Reading a minibinder's interface with a sulfur carrier protein

The starting design is a 67-residue minibinder that lays two helices against its target, the molybdopterin synthase sulfur carrier subunit from Sphingobacteriaceae. All structures and outcomes here are computed, with binding judged from predicted complexes rather than measured.

Target sequence: MITLEFFAGLKDYFPAVMSLEEIPNDIGSLRRYLRGQKPLASALLEQCRFAVDDTFIDEDYRPHHGDIVLVIPPSSGG

Starting binder sequence: QSKELIEKYERALEFAWTLLQAFFKAFEEAPSESSPEAREESIKKGKRFFRLAMELLEEAEELLKEQ

The binder's first helix runs along the target's tail, from Ile72 to Ser76. Its second helix covers the target's Phe7, Leu70 and the stretch from Ala51 to Phe56, with salt bridges around the edge. Swaps are always in the binder, and the residues they touch are the target's. Each mutant is compared with the parent, the best design so far.

What happens with Thr18 to Val and Glu55 to Gln? Thr18, in the first helix, rests on Ile72 and hydrogen-bonds to the backbone of Pro73 and Ser75, while Glu55, in the second, only grazes Asp54, Thr55 and Phe56. The modelled interface improves, and this mutant becomes the parent. Val18 lies against Phe7, Ala8, Ile72, Pro73 and Ser75, and Gln55 hydrogen-bonds to the backbone of Asp54. A greasier side chain in a nonpolar patch and one less negative charge near an aspartate could both help.

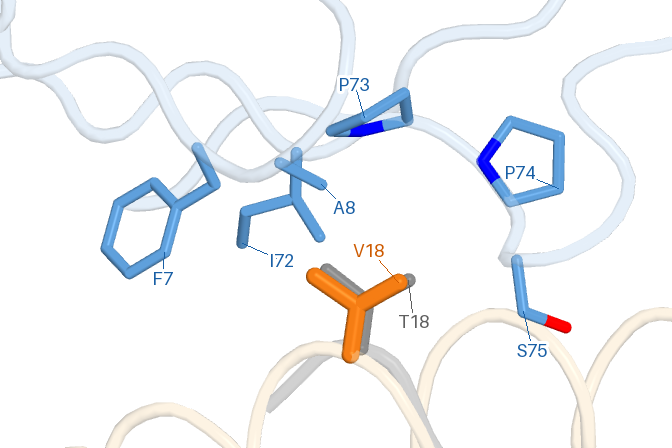
Thr18 to Val near the target's Phe7, Ala8 and Ile72 to Ser75, with the old side chain gray, the new one orange and target residues blue. Here and below, any dashes link polar atoms that lie close in one sampled model; the description keeps to bonds found in a majority of the models.

How does the second helix take Phe49 to Val, Leu52 to Phe and Leu56 to Val? Phe49 covers Phe7 and Leu70, Leu52 sits among Ala51, Asp54, Thr55 and Phe56, and Leu56 leans on Phe56. The mutant ranks worse. Val49 lets go of Leu70, Phe52 picks it up, Val56 stays on Phe56, and the binder's Lys45 loses its salt bridge to Glu5. The reshaped surface may fit less snugly.

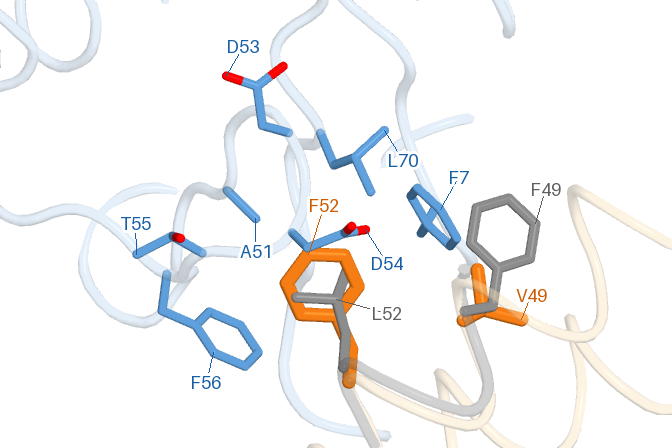
Leu52 to Phe and Phe49 to Val, with the target's Phe7, Phe56 and Leu70.

What about Glu14 to Gln, Leu19 to Ala and Leu56 to Lys? Glu14 lies on Pro74 and hydrogen-bonds to Ser76 and, backbone to backbone, to Ser75; the leucines touch Ile72 and Phe56 respectively. This ranks far worse, and no reliable binding arrangement is predicted. Shrinking one nonpolar contact and putting a charge in another plausibly undermines both helices.

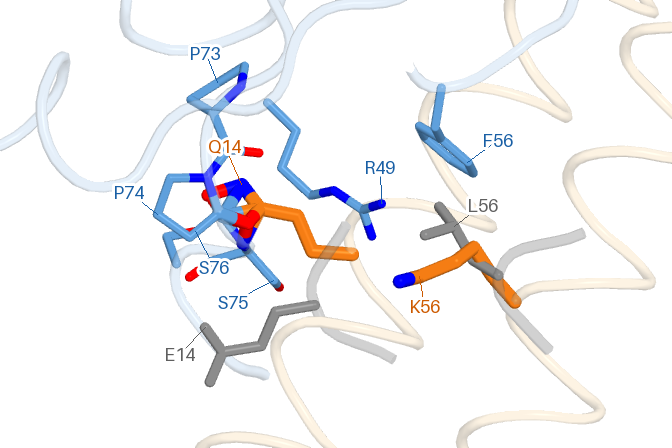
Glu14 to Gln and Leu56 to Lys, with the target's Phe56 and Pro73 to Ser76.

What if Glu14 to Gln is paired with Leu19 to Met, changing the contacts with the tail's serines and Ile72? The modelled interface deteriorates sharply. Gln14 keeps the backbone bond but loses the one to Ser76. Met19 reaches Phe7 as well as Ile72, while the binder's Phe49 slips off Leu70, so the longer chain may disturb nearby packing.

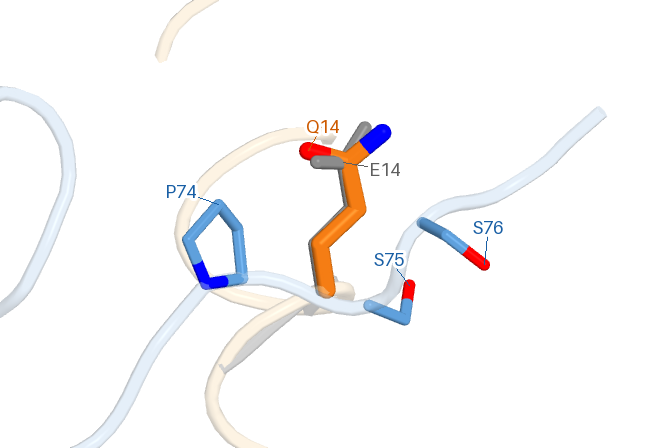
Glu14 to Gln beside the target's Pro74, Ser75 and Ser76.

How does Glu14 to Gln fare with Phe15 to Thr? Alongside Glu14's hold on the tail, Phe15 spreads over Gln47, Cys48, Arg49 and Ile72 to Pro74. The pair ranks worse. Thr15 touches only Ile72, the Ser76 bond goes, and the binder's Arg11 loses its hydrogen bond to Gln47. These losses may add up in this parent, though neither swap is tested alone.

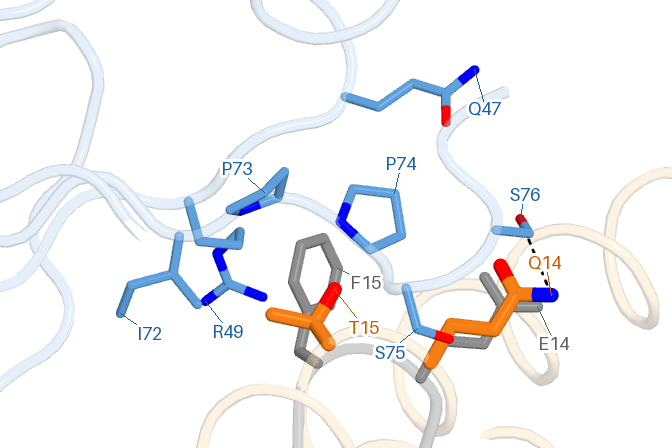
Phe15 to Thr and Glu14 to Gln, with the target's Gln47, Arg49 and Ile72 to Ser76.

And Phe15 to Gln with Phe49 to Trp, replacing the rings that lie over Ile72 to Pro74 and over Phe7 and Leu70? The ranking is about level, so the parent stays. Gln15 hydrogen-bonds to the target's Arg49 and the backbone of Gln47 and Ile72, while Trp49 touches only Phe7. Polar bonds seem able to stand in for the ring at position 15.

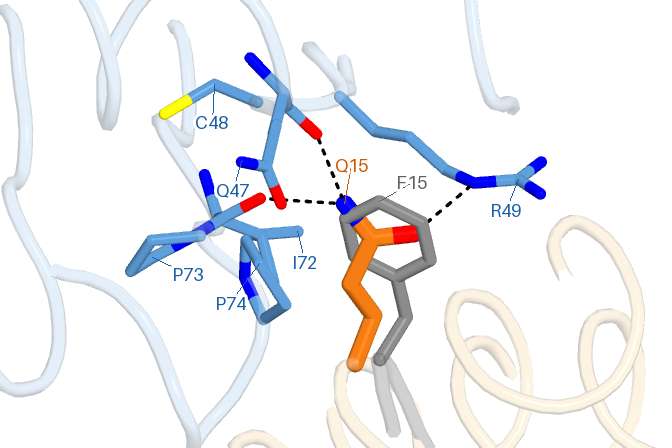
Phe15 to Gln amid the target's Gln47 to Arg49 and Ile72 to Pro74.

What comes of Leu19 to Phe and Leu52 to Ile? The first leucine meets Ile72, and the second nestles between Ala51 and Phe56. The result is far worse, with no dependable placement of the binder. Both replacements are hydrophobic, so shape is the likely issue: phenylalanine is bulkier, and isoleucine branches closer to the backbone.

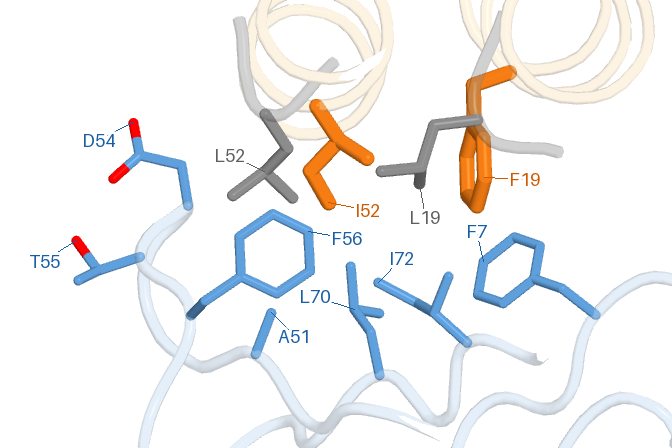
Leu52 to Ile and Leu19 to Phe, with the target's Phe7, Ala51, Phe56 and Ile72.

Consider Glu14 to Asp and Phe15 to Ala, in the neighbours that cover Pro74 and its surroundings: which way does it go? The modelled interface deteriorates greatly. Asp14 still bonds to Ser76 but loses the backbone bond to Ser75, Ala15 scarcely reaches the target, and the binder's Arg11 leaves Gln47 and Pro74. Shortening both probably leaves this end of the helix poorly supported.

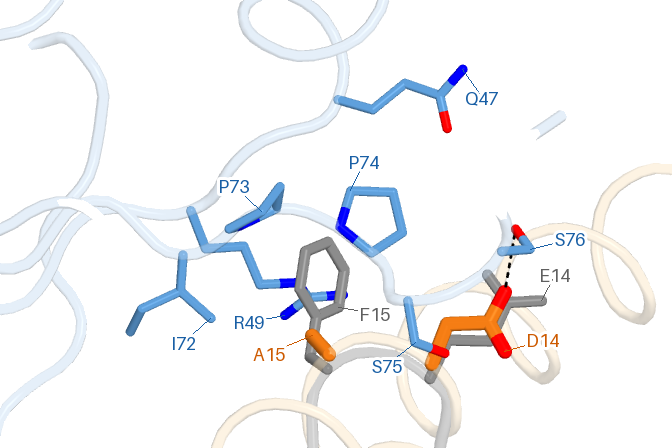
Phe15 to Ala and Glu14 to Asp, with the target's Arg49 and Ile72 to Ser76.

What do Arg11 to His and Glu14 to Leu do? Both old residues touch Pro74, with Arg11 hydrogen-bonded to Gln47 and Glu14 to Ser76. The mutant ranks worse. His11 only brushes Gln47 and Pro74, and Leu14 lies on Pro74 and Ser75 without bonding to Ser76. Histidine is probably too short, and leucine's side chain cannot form hydrogen bonds.

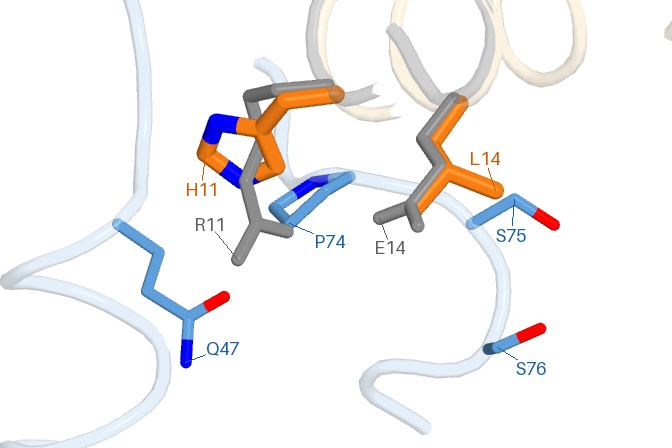
Glu14 to Leu and Arg11 to His, with the target's Gln47 and Pro74 to Ser76.

How about Phe15 to Met, Phe49 to Val and Leu56 to Asp? These positions cover the start of the tail, Phe7 with Leu70, and Phe56 respectively. The mutant ranks far worse, and the prediction settles on no trustworthy complex. Aspartate against the ring of Phe56 is a chemical suspect, but the three swaps cannot be separated.

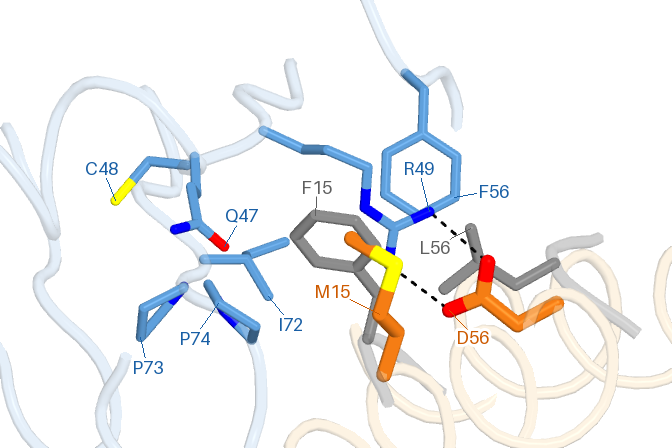
Phe15 to Met and Leu56 to Asp, with the target's Arg49, Phe56 and Ile72 to Pro74.

What follows from Leu19 to Trp and Leu52 to Val, at the contacts with Ile72 and the patch around Ala51? The ranking falls a long way, and the binder's position is left uncertain. Tryptophan may crowd one site while valine underfills the other.

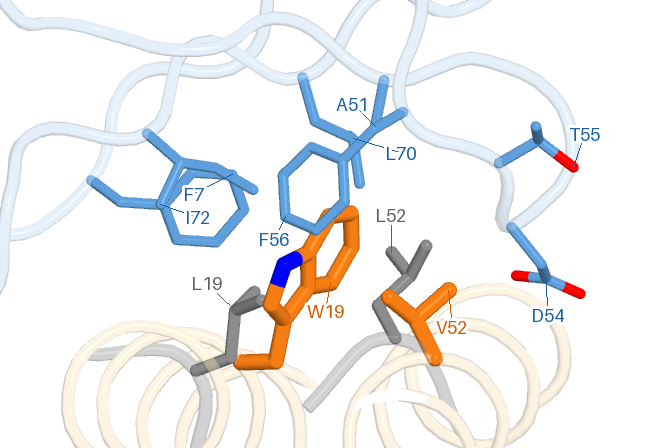
Leu52 to Val and Leu19 to Trp, with the target's Phe7, Ala51, Phe56 and Ile72.

Where do Glu14 to Ile and Leu19 to Met lead, given the old residues' hold on Pro74 to Ser76 and on Ile72? The modelled interface deteriorates markedly. Ile14 touches Pro74 and Ser75 but forms no hydrogen bonds, and Met19 again spans Phe7 and Ile72. The binder's Trp17 and Val18 also lose contacts with the tail, suggesting a looser fit there.

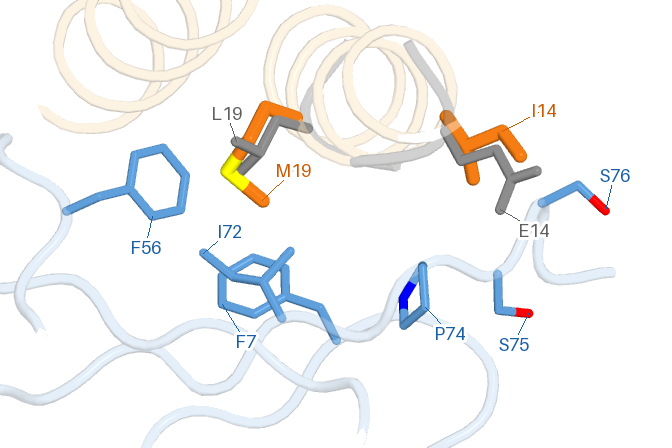
Glu14 to Ile and Leu19 to Met, with the target's Phe7, Ile72 and Pro74 to Ser76.

What is the effect of Leu52 to Ile, Leu56 to Ile and Glu59 to Trp? The leucines flank Phe56, and Glu59 forms a salt bridge with the target's Arg49. This mutant ranks far worse. Ile52 loses Thr55, Ile56 still meets Phe56, and Trp59 finds no lasting partner. The lost bridge or the altered branching could contribute, but these modest contact changes hardly explain so large a drop.

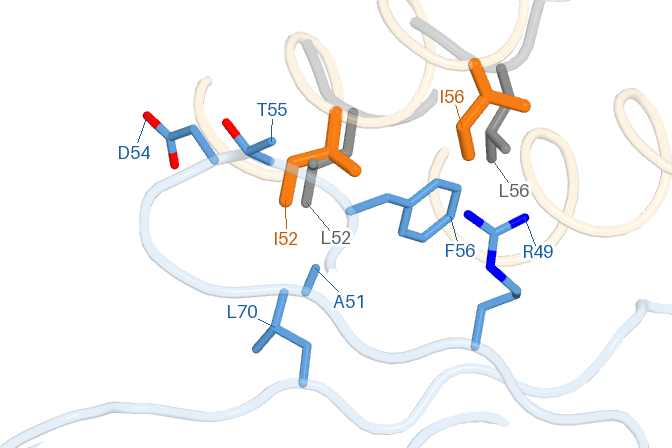
Leu52 to Ile and Leu56 to Ile, with the target's Ala51 and Asp54 to Phe56.

What if Arg11 to Lys comes with Glu59 to Arg, changing the partners of the target's Gln47, Pro74 and Arg49? The ranking hardly moves, and the parent is kept. Lys11 preserves the hydrogen bond to Gln47, while Arg59 makes no stable contact. The salt bridge to Arg49 therefore looks dispensable.

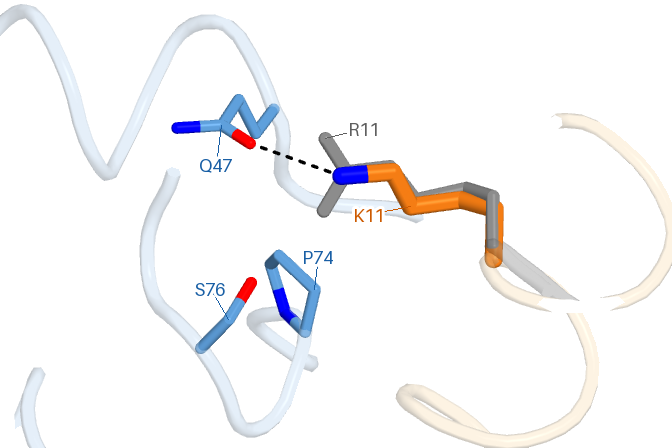
Arg11 to Lys near the target's Gln47, Pro74 and Ser76.

How do Glu14 to Gln and Arg48 to Val turn out? In this parent, Glu14 bonds to Ser76, and Arg48, in the second helix, forms a salt bridge with Asp54. The modelled interface deteriorates steeply. Gln14 holds Pro74 and Ser75 but not Ser76, and Val48 merely rests against Asp54. Removing a positive partner from an acidic patch may be part of the cost.

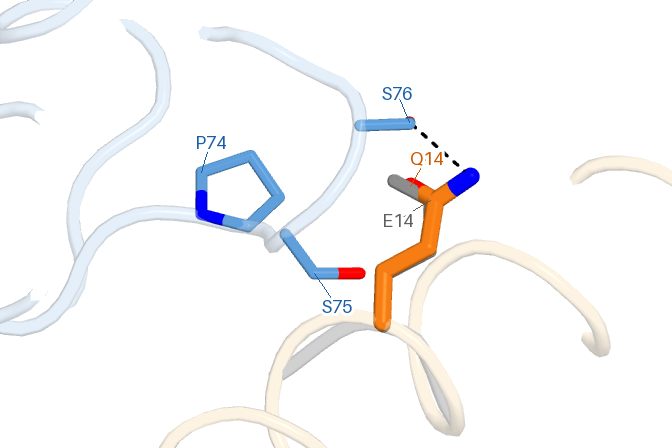
Glu14 to Gln with the target's Pro74 to Ser76.

What about Ala12 to Leu, Trp17 to Glu and Phe49 to Asn? Ala12 has no consistent contact, Trp17 lies on Ser75, and Phe49 covers Phe7 and Leu70. The mutant ranks better and becomes the new parent. Leu12 just reaches the target's Arg49, Glu17 adds a hydrogen bond to Ser75, and Asn49 keeps Phe7. The binder's Val18 gains Pro74 and its Leu19 gains Phe7. The new bond and closer seating of the first helix may explain the gain, though no single swap can be credited.

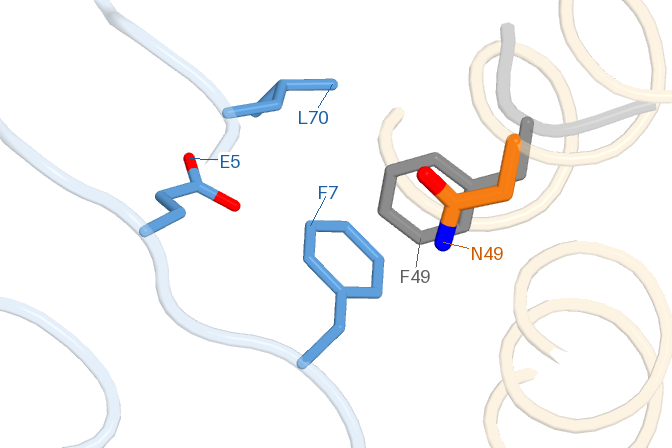
Phe49 to Asn near the target's Glu5, Phe7 and Leu70.

How does this parent respond to Phe15 to Thr, Glu29 to Asn and Glu66 to Leu? Phe15 now covers Cys48, Arg49 and Ile72 to Pro74, and neither glutamate holds the target. The ranking is essentially unchanged, so the parent remains. Thr15 touches only Ile72, and Asn29 and Leu66 make no lasting contact. The ring's broad coverage appears optional in this setting.

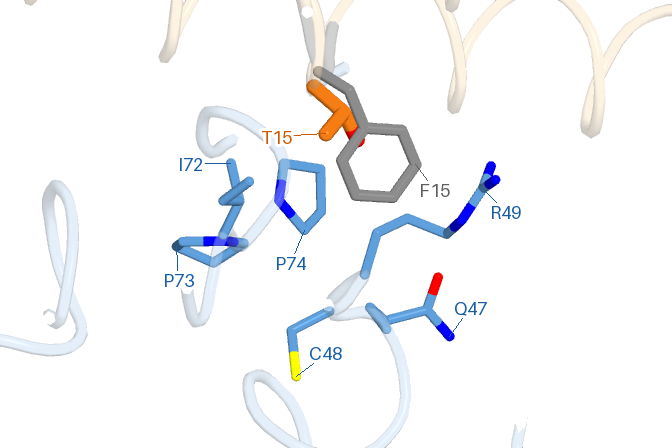
Phe15 to Thr with the target's Gln47 to Arg49 and Ile72 to Pro74.

And what of Glu14 to Gln, Phe15 to Thr and Ala26 to Ser? The first two positions lie along the tail, while Ala26 has no regular partner. The mutant ranks about the same, and the parent stands. Gln14 loses Ser76, Thr15 keeps only Ile72, and Ser26 stays clear. The first two swaps ranked worse in the earlier parent, so their cost seems to depend on context, perhaps on Glu17 now holding Ser75.

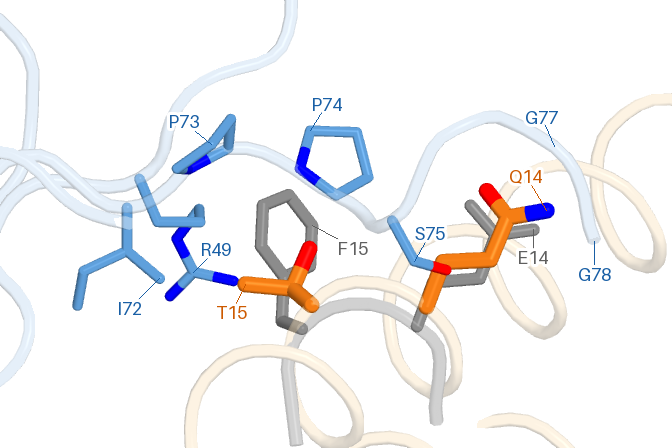
Phe15 to Thr and Glu14 to Gln, with the target's Arg49 and Ile72 to Ser75.

The best design overall carries Thr18 to Val and Glu55 to Gln, together with Ala12 to Leu, Trp17 to Glu and Phe49 to Asn. It ranks better than the start, and its interface is predicted with confidence.

Final binder sequence: QSKELIEKYERLLEFAEVLLQAFFKAFEEAPSESSPEAREESIKKGKRNFRLAMQLLEEAEELLKEQ

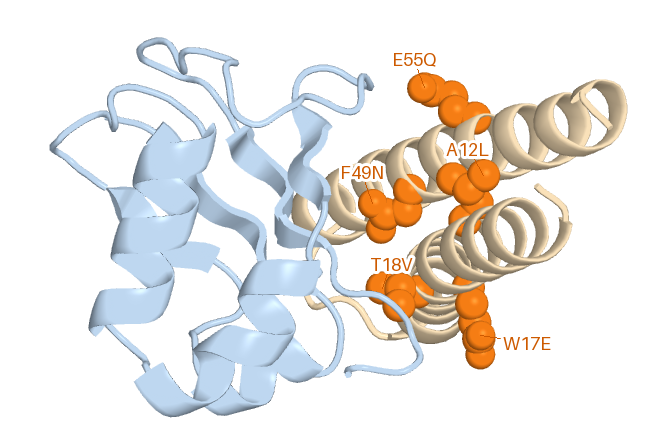
The whole final complex, with the target pale blue, the binder pale orange and side chains that differ from the start as orange spheres.

The predictions favor a closely fitted nonpolar centre: binder Val18, Leu19 and Ala22 over the target's Phe7 and Ile72, and binder Leu52 and Leu56 against its Phe56. Every mutant that replaces one of these leucines ranks worse, even with another hydrophobic residue, although each carries other swaps too.

Around that centre they favor polar partners. Binder Glu14 and Glu17 bond to the target's tail serines, a long donor at binder position 11 reaches Gln47, and neutral Gln55 meets the backbone of Asp54. Binder Lys45, Arg48 and Arg51 supply positive charge to the target's Glu5 and Asp54. Binder positions 15, 49 and 59 look more forgiving, since neither ring nor the salt bridge is always needed. What the predictions suggest avoiding is reshaping the leucines, placing charge against the target's Phe56, and stripping several contacts from its tail without another bond to hold it.